An antibody Fv against an Ig-like domain-containing protein from Cyprinidae

A loop tyrosine marked the site on this Ig-like domain-containing protein from Cyprinidae, beside strands bearing histidine, arginine and lysine. All structures and outcomes here were computed, with nothing measured in a laboratory.

Target: MNRFICVFAVFINKVCLQVTVEGVIGGSVVLPCSSTEHHVKLHDTDVHWRHNGSNIVFDIIKGEDSLVLQDSEYKNRAESFPPEYLRRNFSIKLNNLQHIHAGKYICHITPSYEQKTVLLIINGV

Starting Fv: VH: EVQLLESGGDLIQPGGSLRLSCAASGVLSDEYGLSWVRQAPGKGLEWVSIIIFSDITYYADSVKGRFTISRDNSKNTLYLQMHSLRAEDTAVYYCARNKGREGSGVWGKGTTVTVSS VL: DIVMTQSPSFLSASVGDRVTITCRASQGISKYLAWYQQKPGKAPKLLIQAASTLASGVPSRFSGSGSGTEFTLTISSLQPEDFATYYCQQYYRFPPTFGQGTKVEIK

Computed backbone of the complex, before any changes:
């Protein structure tokens, strides 16, 4: 089940600056990222997902998935939703979560400069 | 608070190579892109290049294929490697940072590159 | 590339004057425009982002307005420290282009 929690600016700022997602060990989560730039062609769009700054999670290059540079930790773990790209939704799913997958995920969309930050909290039982 | 300081500017002949450095005096969040912006003598500002994260790079058309931006997070330093320098590359080079769709709020003091025979 | 055109290129004014600088984009950029102030030998300083949002520590005599293709920077009462060159920049799309600048000098 995908849940979004606006933690940082939740009630003081009218805009949610940071999204928190909660998951459990062995479970799955969806990390949200979408563009407000409906007029930009998908073929002109690049999307870069990174974990803790440098870990390459998932790339979408010119509207198509590109896993060439993907960090080995995310092979067969990060999953895209290509039919959603036409709606400019570039969210990804992370499967089989472990504690090392917790932390800050950043989605950068070009050429529009859009950037979304997601904090993943992973609860053990 | 982050402060940026450029170095490596020099006088060099056309066709030469030069590497600029931008040292940060604080922790740089990975949410910030790091940019080079230049200003030729008596002229306006010209965006040159940006690096996002440590590996996503964009360049102005005037420098594509000649300049390479890079970042070393262990040294907290941004670089601009310049090759095949031309007289029109003569400028003060600033490093700056911005986060997504925000203006550039932190700038270095600049370093001067002069390309002349 | 999106071309940013400032007007005027040069402006002579007195302390206390109301100053208006305009910036036109060659295509729609929504609100994604910044204004910078630059004094001789210094780095640019961010004044305004998102067309109208004052940066931290910027005096309230500075204001910005506009969206789409037409933008203005206004200084409601010019002070001695405001004599500088002003630049607009769009950051709607790569490459994030600057206007050519407006130099404001004392009359």
């Amino acid at each position: 089940m995908n849940r979004f929690i606006c933690v940082f600016a939740v009630f003081i700022n009218k805009v949610c600056l940071q999204v928190t997602v909660e998951g459990v060990i062995g479970g799955s989560v969806v990390l949200p990222c979408s563009s407000t730039e409906h007029h930009v062609k998908l073929h002109d769009t690049d999307v870069h997902w990174r974990h803790n700054g440098s870990n390459i999670v998932f790339d979408i290059i010119k509207g198509e998935d590109s896993l060439v540079l993907q960090d080995s930790e995310y092979k067969n773990r990060a999953e895209s939703f290509p039919p959603e790209y036409l709606r400019r939704n570039f969210s990804i799913k992370l499967n089989n979560l472990q504690h090392i997958h917790a932390g800050k995920y950043i989605c950068h969309i070009t050429p529009s400069y859009e950037q979304k930050t997601v904090l993943l909290i992973i609860n053990g039982v | 608070e982050v402060q940026l300081l450029e170095s490596g500017g020099d006088l060099i002949q056309p066709g030469g190579s030069l590497r600029l450095s931008c040292a940060a005096s604080g922790v740089l969040s990975d949410e910030y892109g790091l940019s080079w912006v230049r200003q030729a003598p008596g002229k306006g500002l010209e965006w040159v290049s940006i690096i996002i994260f440590s590996d996503i790079t964009y360049y102005a058309d005037s420098v594509k294929g000649r300049f390479t931006i890079s970042r070393d997070n262990s040294k907290n330093t941004l670089y601009l490697q310049m090759h095949s320098l031309r007289a029109e590359d003569t400028a003060v080079y600033y490093c700056a940072r911005n986060k997504g769709r925000e203006g550039s709020g932190v700038w270095g003091k600049g370093t001067t590159v002069t390309v002349s025979s | 590339d999106i071309v940013m055109t400032q007007s005027p290129s040069f402006l002579s004014a007195s302390v206390g004057d109301r100053v208006t600088i305009t910036c036109r984009a060659s295509q729609g950029i929504s609100k994604y425009l910044a204004w910078y102030q630059q004094k001789p030998g210094k780095a640019p300083k961010l004044l305004i982002q998102a067309a109208s949002t004052l940066a931290s520590g910027v005096p309230s005599r500075f204001s910005g307005s506009g969206s789409g293709t037409e933008f203005t920077l206004t200084i409601s009462s010019l002070q001695p420290e405001d004599f500088a060159t002003y630049y607009c920049q769009q950051y709607y799309r790569f490459p994030p282009t600057f206007g050519q600048g407006t130099k404001v000098e004392i009359k």

Residues are numbered sequentially along each chain. In the starting model, both antibody chains met the target's Y113, while the heavy-chain CDR-H1 and CDR-H2 loops lay across the strands. Each candidate was made from the running best and compared with it.

1. Heavy-chain I52S/I56V was combined with light-chain Y91L/Y92F. The isoleucines had touched target H108 and H48, respectively; Y91 had rested against target Y113, and Y92 had hydrogen-bonded to target E37 and H39. The candidate was expected to be a far weaker binder. It could not be placed reliably. Phenylalanine lacks tyrosine's hydrogen-bonding hydroxyl and the other side chains all shrank, but no single cause was isolated.

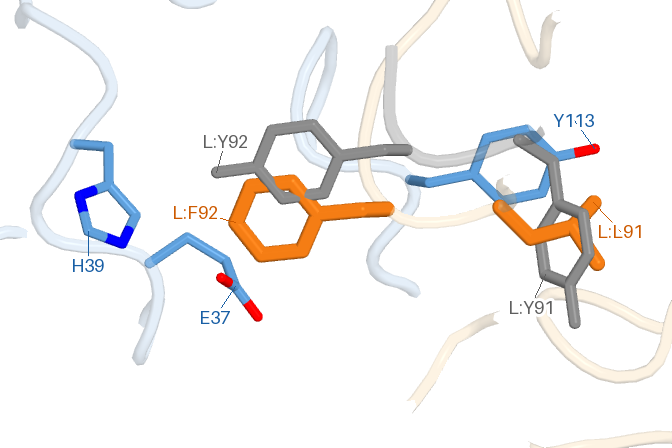
Light-chain Y92F and Y91L by target E37, H39 and Y113, with old side chains gray, new ones orange and target residues blue. Throughout, dashed lines are the polar contacts of just the one model drawn; the text goes by what most predictions agree on, which may be fewer bonds.

2. Heavy-chain E31V/I56S came with light-chain Y91F/P96I. E31 had formed a salt bridge with target K104 and hydrogen bonds with Q115 and T117. I56 had touched target H48, and both light-chain residues had met target Y113. Binding was predicted to be severely impaired, and no dependable complex emerged. Losing the carboxylate opposite the lysine was one plausible contributor.

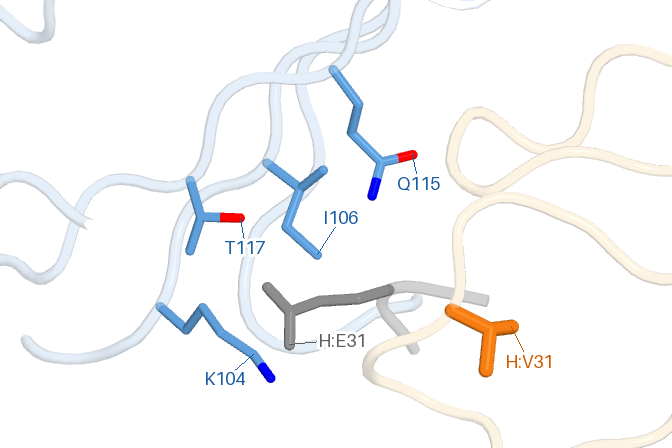
Heavy-chain E31V, overlaid on the earlier pose, near target K104, I106, Q115 and T117.

3. Heavy-chain Y58D/G100L replaced a tyrosine hydrogen-bonded to target T110 and a CDR-H3 glycine that grazed target Y113 and Q115. This pair scored far below the running best, with its placement uncertain. Aspartate may have covered the threonine poorly, or leucine may have crowded a spot suited to glycine.

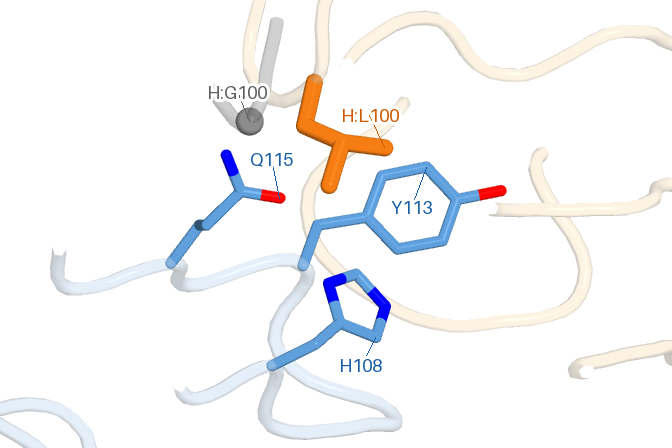
Heavy-chain G100L beside target H108, Y113 and Q115.

4. Heavy-chain D30Y/F53V/Y58F accompanied light-chain R93Y. On the target, D30 had paired with K104 and hydrogen-bonded to the G53 backbone, and F53 had covered R50, I106 and H108. Y58 had hydrogen-bonded to target T110, while R93 had only brushed target V40, P111 and Y113. A weaker binder was expected. The salt bridge and both hydrogen bonds disappeared, and V53 missed target I106. These losses probably outweighed the contacts Y93 made with target V40 and S112.

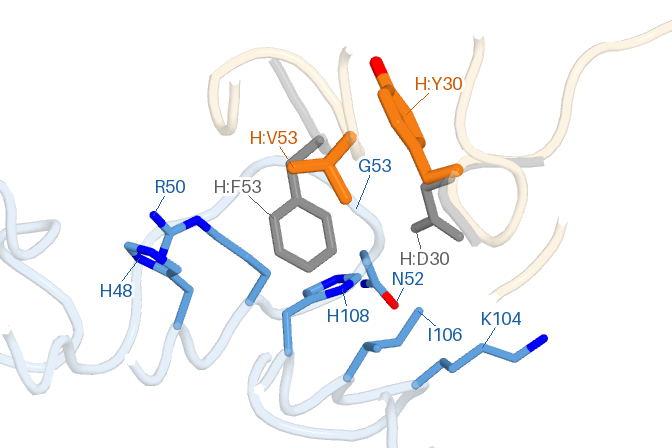
Heavy-chain F53V and D30Y with target R50, G53, K104, I106 and H108.

5. Light-chain R93M alone changed that CDR-L3 arginine with its marginal contacts. The substitution was predicted to improve binding and was carried forward. Methionine settled against target H39, V40 and P111, suggesting that a flexible, uncharged side chain suited this largely nonpolar patch better than a charged one.

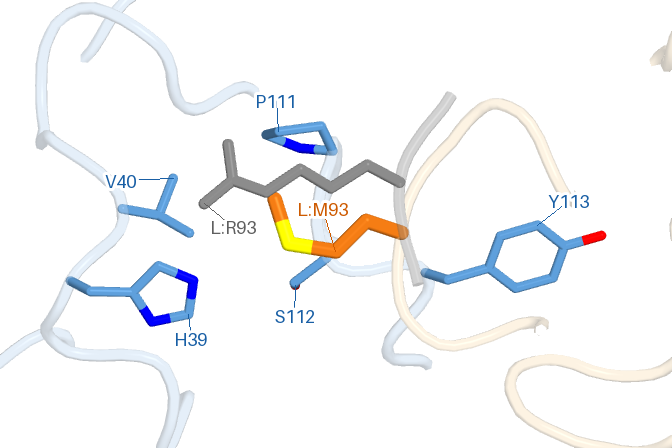
Light-chain R93M among target H39, V40, P111, S112 and Y113.

6. Heavy-chain K99R exchanged a CDR-H3 lysine that just reached target Q115. It scored about level with the running best and was not retained. Arginine kept the same charge and the same glancing contact, which probably explained the tie.

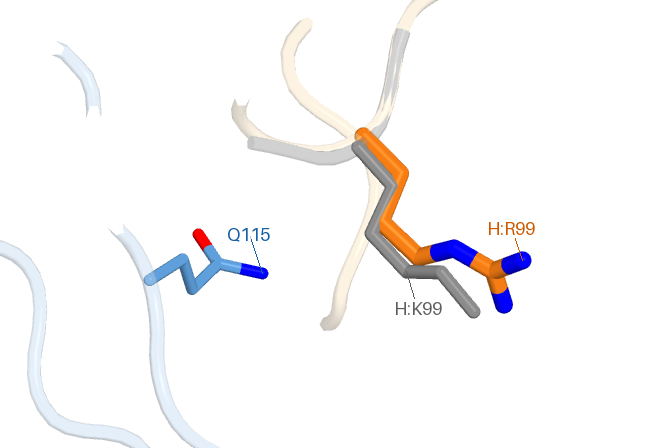
Heavy-chain K99R near target Q115.

7. Heavy-chain I52W/S54T/I56V/N98D altered CDR-H2 and CDR-H3. I52 had touched target H108 and I56 target H48; S54 had lacked a steady partner, and N98 had skimmed target Y113. Expected to be a stronger binder, this candidate became the running best.

The pose shifted, and W52 spanned target H108, Y113 and Q115. T54 hydrogen-bonded to target H108 and met R50, G53 and I106; V56 lay against target H48, R50 and H108; and D98 hydrogen-bonded to target Y113. Heavy-chain D30 lost touch with target G53, as did heavy-chain E31 with target I106. Broader coverage of the strands and new hydrogen bonds probably more than compensated, although the credit could not be divided among the substitutions.

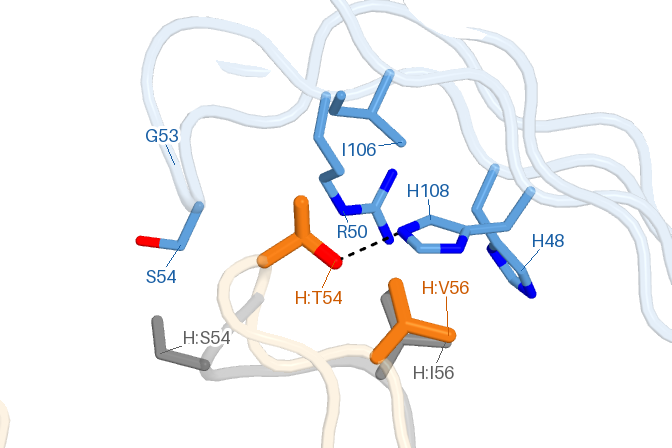
Heavy-chain S54T and I56V by target H48, R50, G53, I106 and H108, with the old binder overlaid on the new pose.

8. Heavy-chain V56M/R101L replaced that valine and a CDR-H3 arginine, which had formed a salt bridge with target E37, hydrogen-bonded to the Y113 backbone and touched E114. The pair was predicted to impair binding. M56 lost target R50, and L101 kept only a faint contact with target Y113. Leucine can supply neither charge nor side-chain hydrogen bonds, making it the likelier cause, though it was not tested alone.

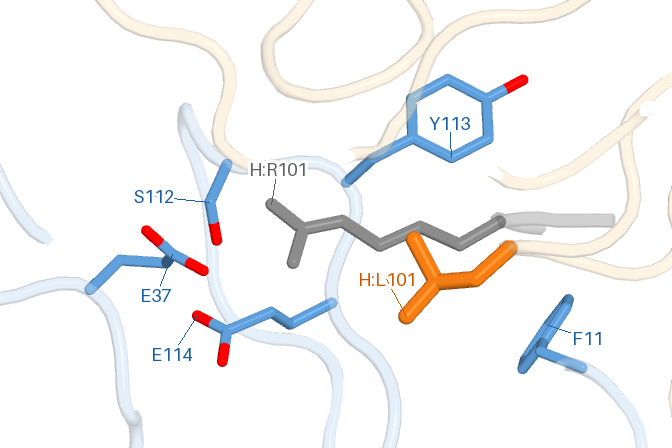
Heavy-chain R101L near target E37, S112, Y113 and E114.

9. Heavy-chain K99L was paired with light-chain F94G. K99 now sat near the like-charged target K14, while F94 lay against target T110 and Y113 and made a backbone hydrogen bond with P111. The candidate scored below the running best. L99 found no steady partner, and G94 kept only the backbone bond. Heavy-chain T54 lost target G53, I106 and its hydrogen bond to H108, although heavy-chain E31 and F53 gained contacts. Removing the ring may have cost more than any relief of charge repulsion returned.

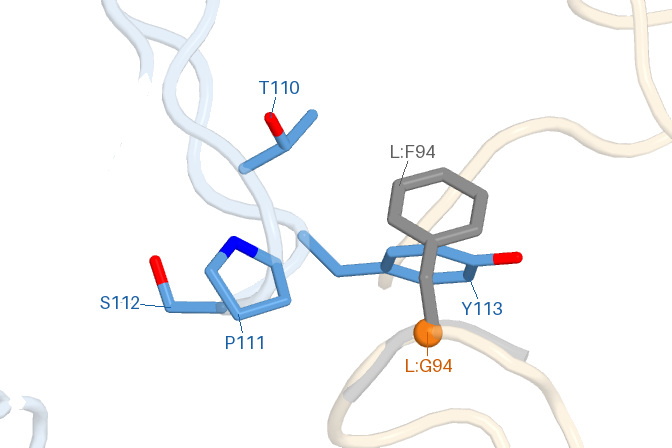
Light-chain F94G beside target T110, P111, S112 and Y113.

10. Light-chain F94L changed only the phenylalanine on the target's T110–Y113 stretch. A much weaker binder was expected. Leucine touched target T110, P111 and Y113 and preserved the backbone bond, so local contacts did not explain the drop. Heavy-chain T54 suffered the same losses as in candidate 9, hinting that the ring helped position the whole Fv.

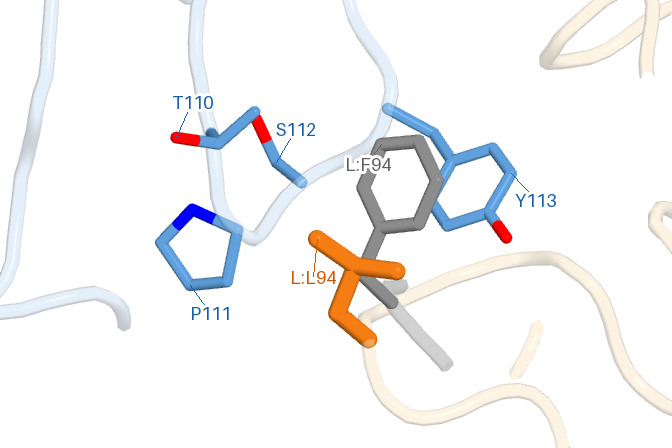
Light-chain F94L beside target T110, P111, S112 and Y113.

11. Heavy-chain E31W replaced the CDR-H1 glutamate that paired with target K104 and touched T117. It scored far below the running best, and the model could not settle on a binding arrangement. Tryptophan, like valine in candidate 2, could not pair with the lysine, supporting a preference for an acid here; its bulk may have added to the cost.

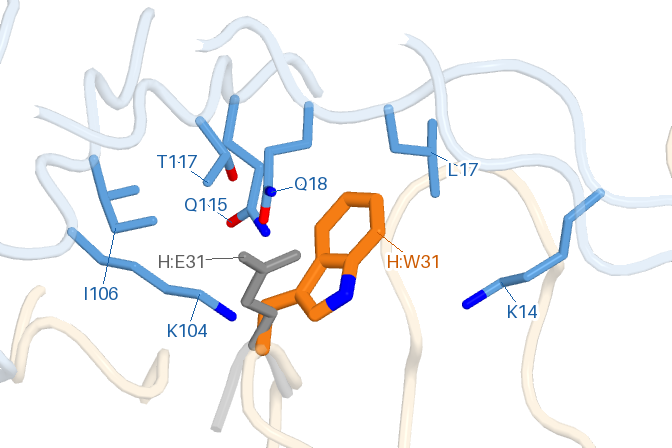
Heavy-chain E31W, overlaid on the earlier pose, near target K104, I106, Q115 and T117.

12. Heavy-chain F53L and light-chain Y91N removed two rings. F53 had rested against target G53 and I106, whereas Y91 by now only grazed target Y113. Together they were predicted to improve binding, and both were kept. L53 lightly touched target G53 and S54, N91 stayed marginal, and heavy-chain W52 gained a hydrogen bond to target Q115. The smaller side chains perhaps let the tryptophan seat better.

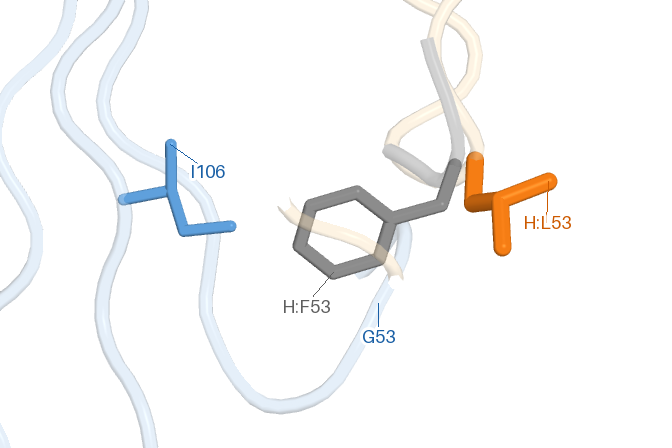
Heavy-chain F53L near target G53 and I106.

13. Heavy-chain G33D added a side chain at a CDR-H1 position with no steady target contact. Binding was predicted to be greatly impaired. D33 scarcely reached target Q115, while heavy-chain D30 lost its salt bridge to target K104, E31 its backbone hydrogen bond to target Q115, and D98 its close fit against target Y113. Glycine's small size or backbone freedom had probably supported the surrounding contacts.

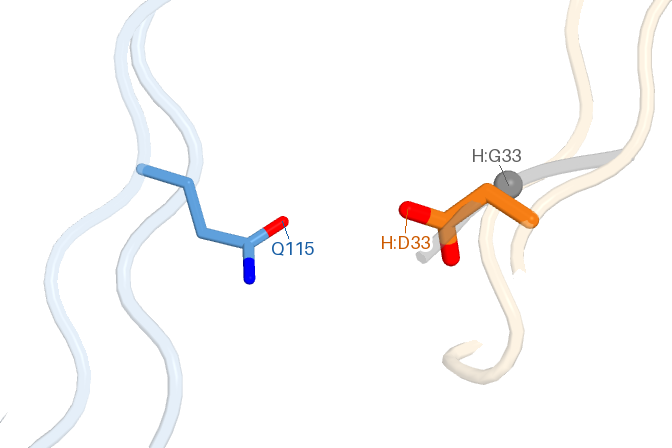
Heavy-chain G33D near target Q115.

14. Heavy-chain V56R/Y58W was joined by light-chain N91E/F94K. On the target, V56 had met H48, R50 and H108, Y58 had touched T110, N91 had brushed Y113, and F94 had covered T110, P111 and Y113. The combination was expected to be a far weaker binder and yielded no trustworthy structure. Placing arginine beside target R50 and again losing the light-chain phenylalanine were plausible but unseparated causes.

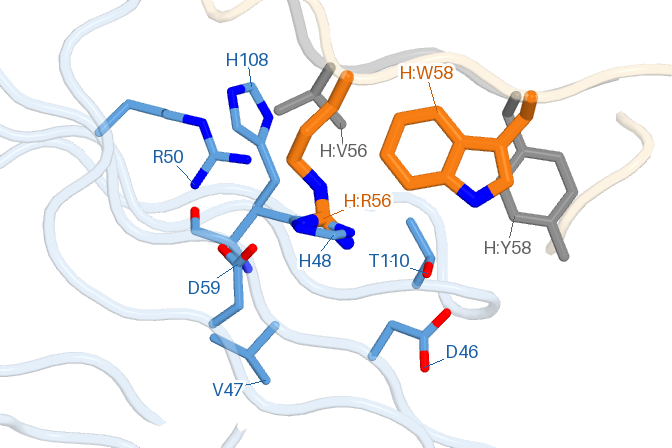
Heavy-chain V56R and Y58W, overlaid on the earlier pose, near target H48, R50, H108 and T110.

The overall best was candidate 12, carrying heavy-chain I52W/F53L/S54T/I56V/N98D and light-chain Y91N/R93M. It scored far above the starting design, and its interface was predicted with confidence.

Final Fv: VH: EVQLLESGGDLIQPGGSLRLSCAASGVLSDEYGLSWVRQAPGKGLEWVSIIWLTDVTYYADSVKGRFTISRDNSKNTLYLQMHSLRAEDTAVYYCARDKGREGSGVWGKGTTVTVSS VL: DIVMTQSPSFLSASVGDRVTITCRASQGISKYLAWYQQKPGKAPKLLIQAASTLASGVPSRFSGSGSGTEFTLTISSLQPEDFATYYCQQNYMFPPTFGQGTKVEIK

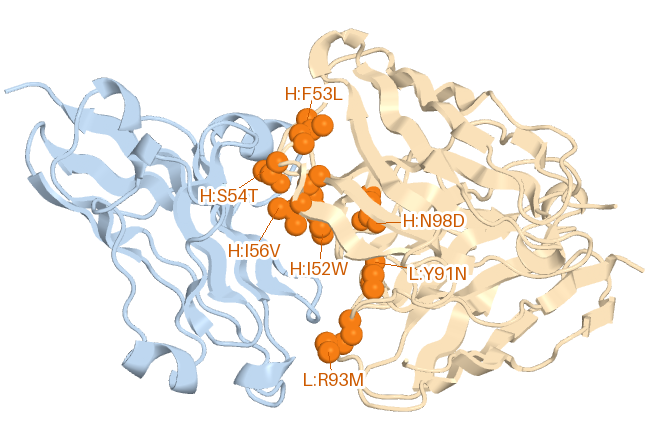
The final complex, with the target pale blue, the binder pale orange and side chains differing from the start as orange spheres.

The predictions favored charged partners at the edges of this site: acids at heavy-chain 30 and 31 for target K104, and arginine at heavy-chain 101 for target E37. Over the strands around target H108, they favored heavy-chain W52 with the compact T54 and V56, introduced together with heavy-chain D98, which hydrogen-bonded to target Y113. The target's loops were best matched by light-chain F94 and the flexible, nonpolar M93, with light-chain Y92 hydrogen-bonding to target E37 and H39 and heavy-chain Y58 covering target T110. Rings were dispensable at heavy-chain 53 and light-chain 91 in the final pose. The clearest things to avoid, on these predictions, were a bulky uncharged residue at heavy-chain 31, aspartate in place of heavy-chain G33, and loss of the ring at light-chain 94.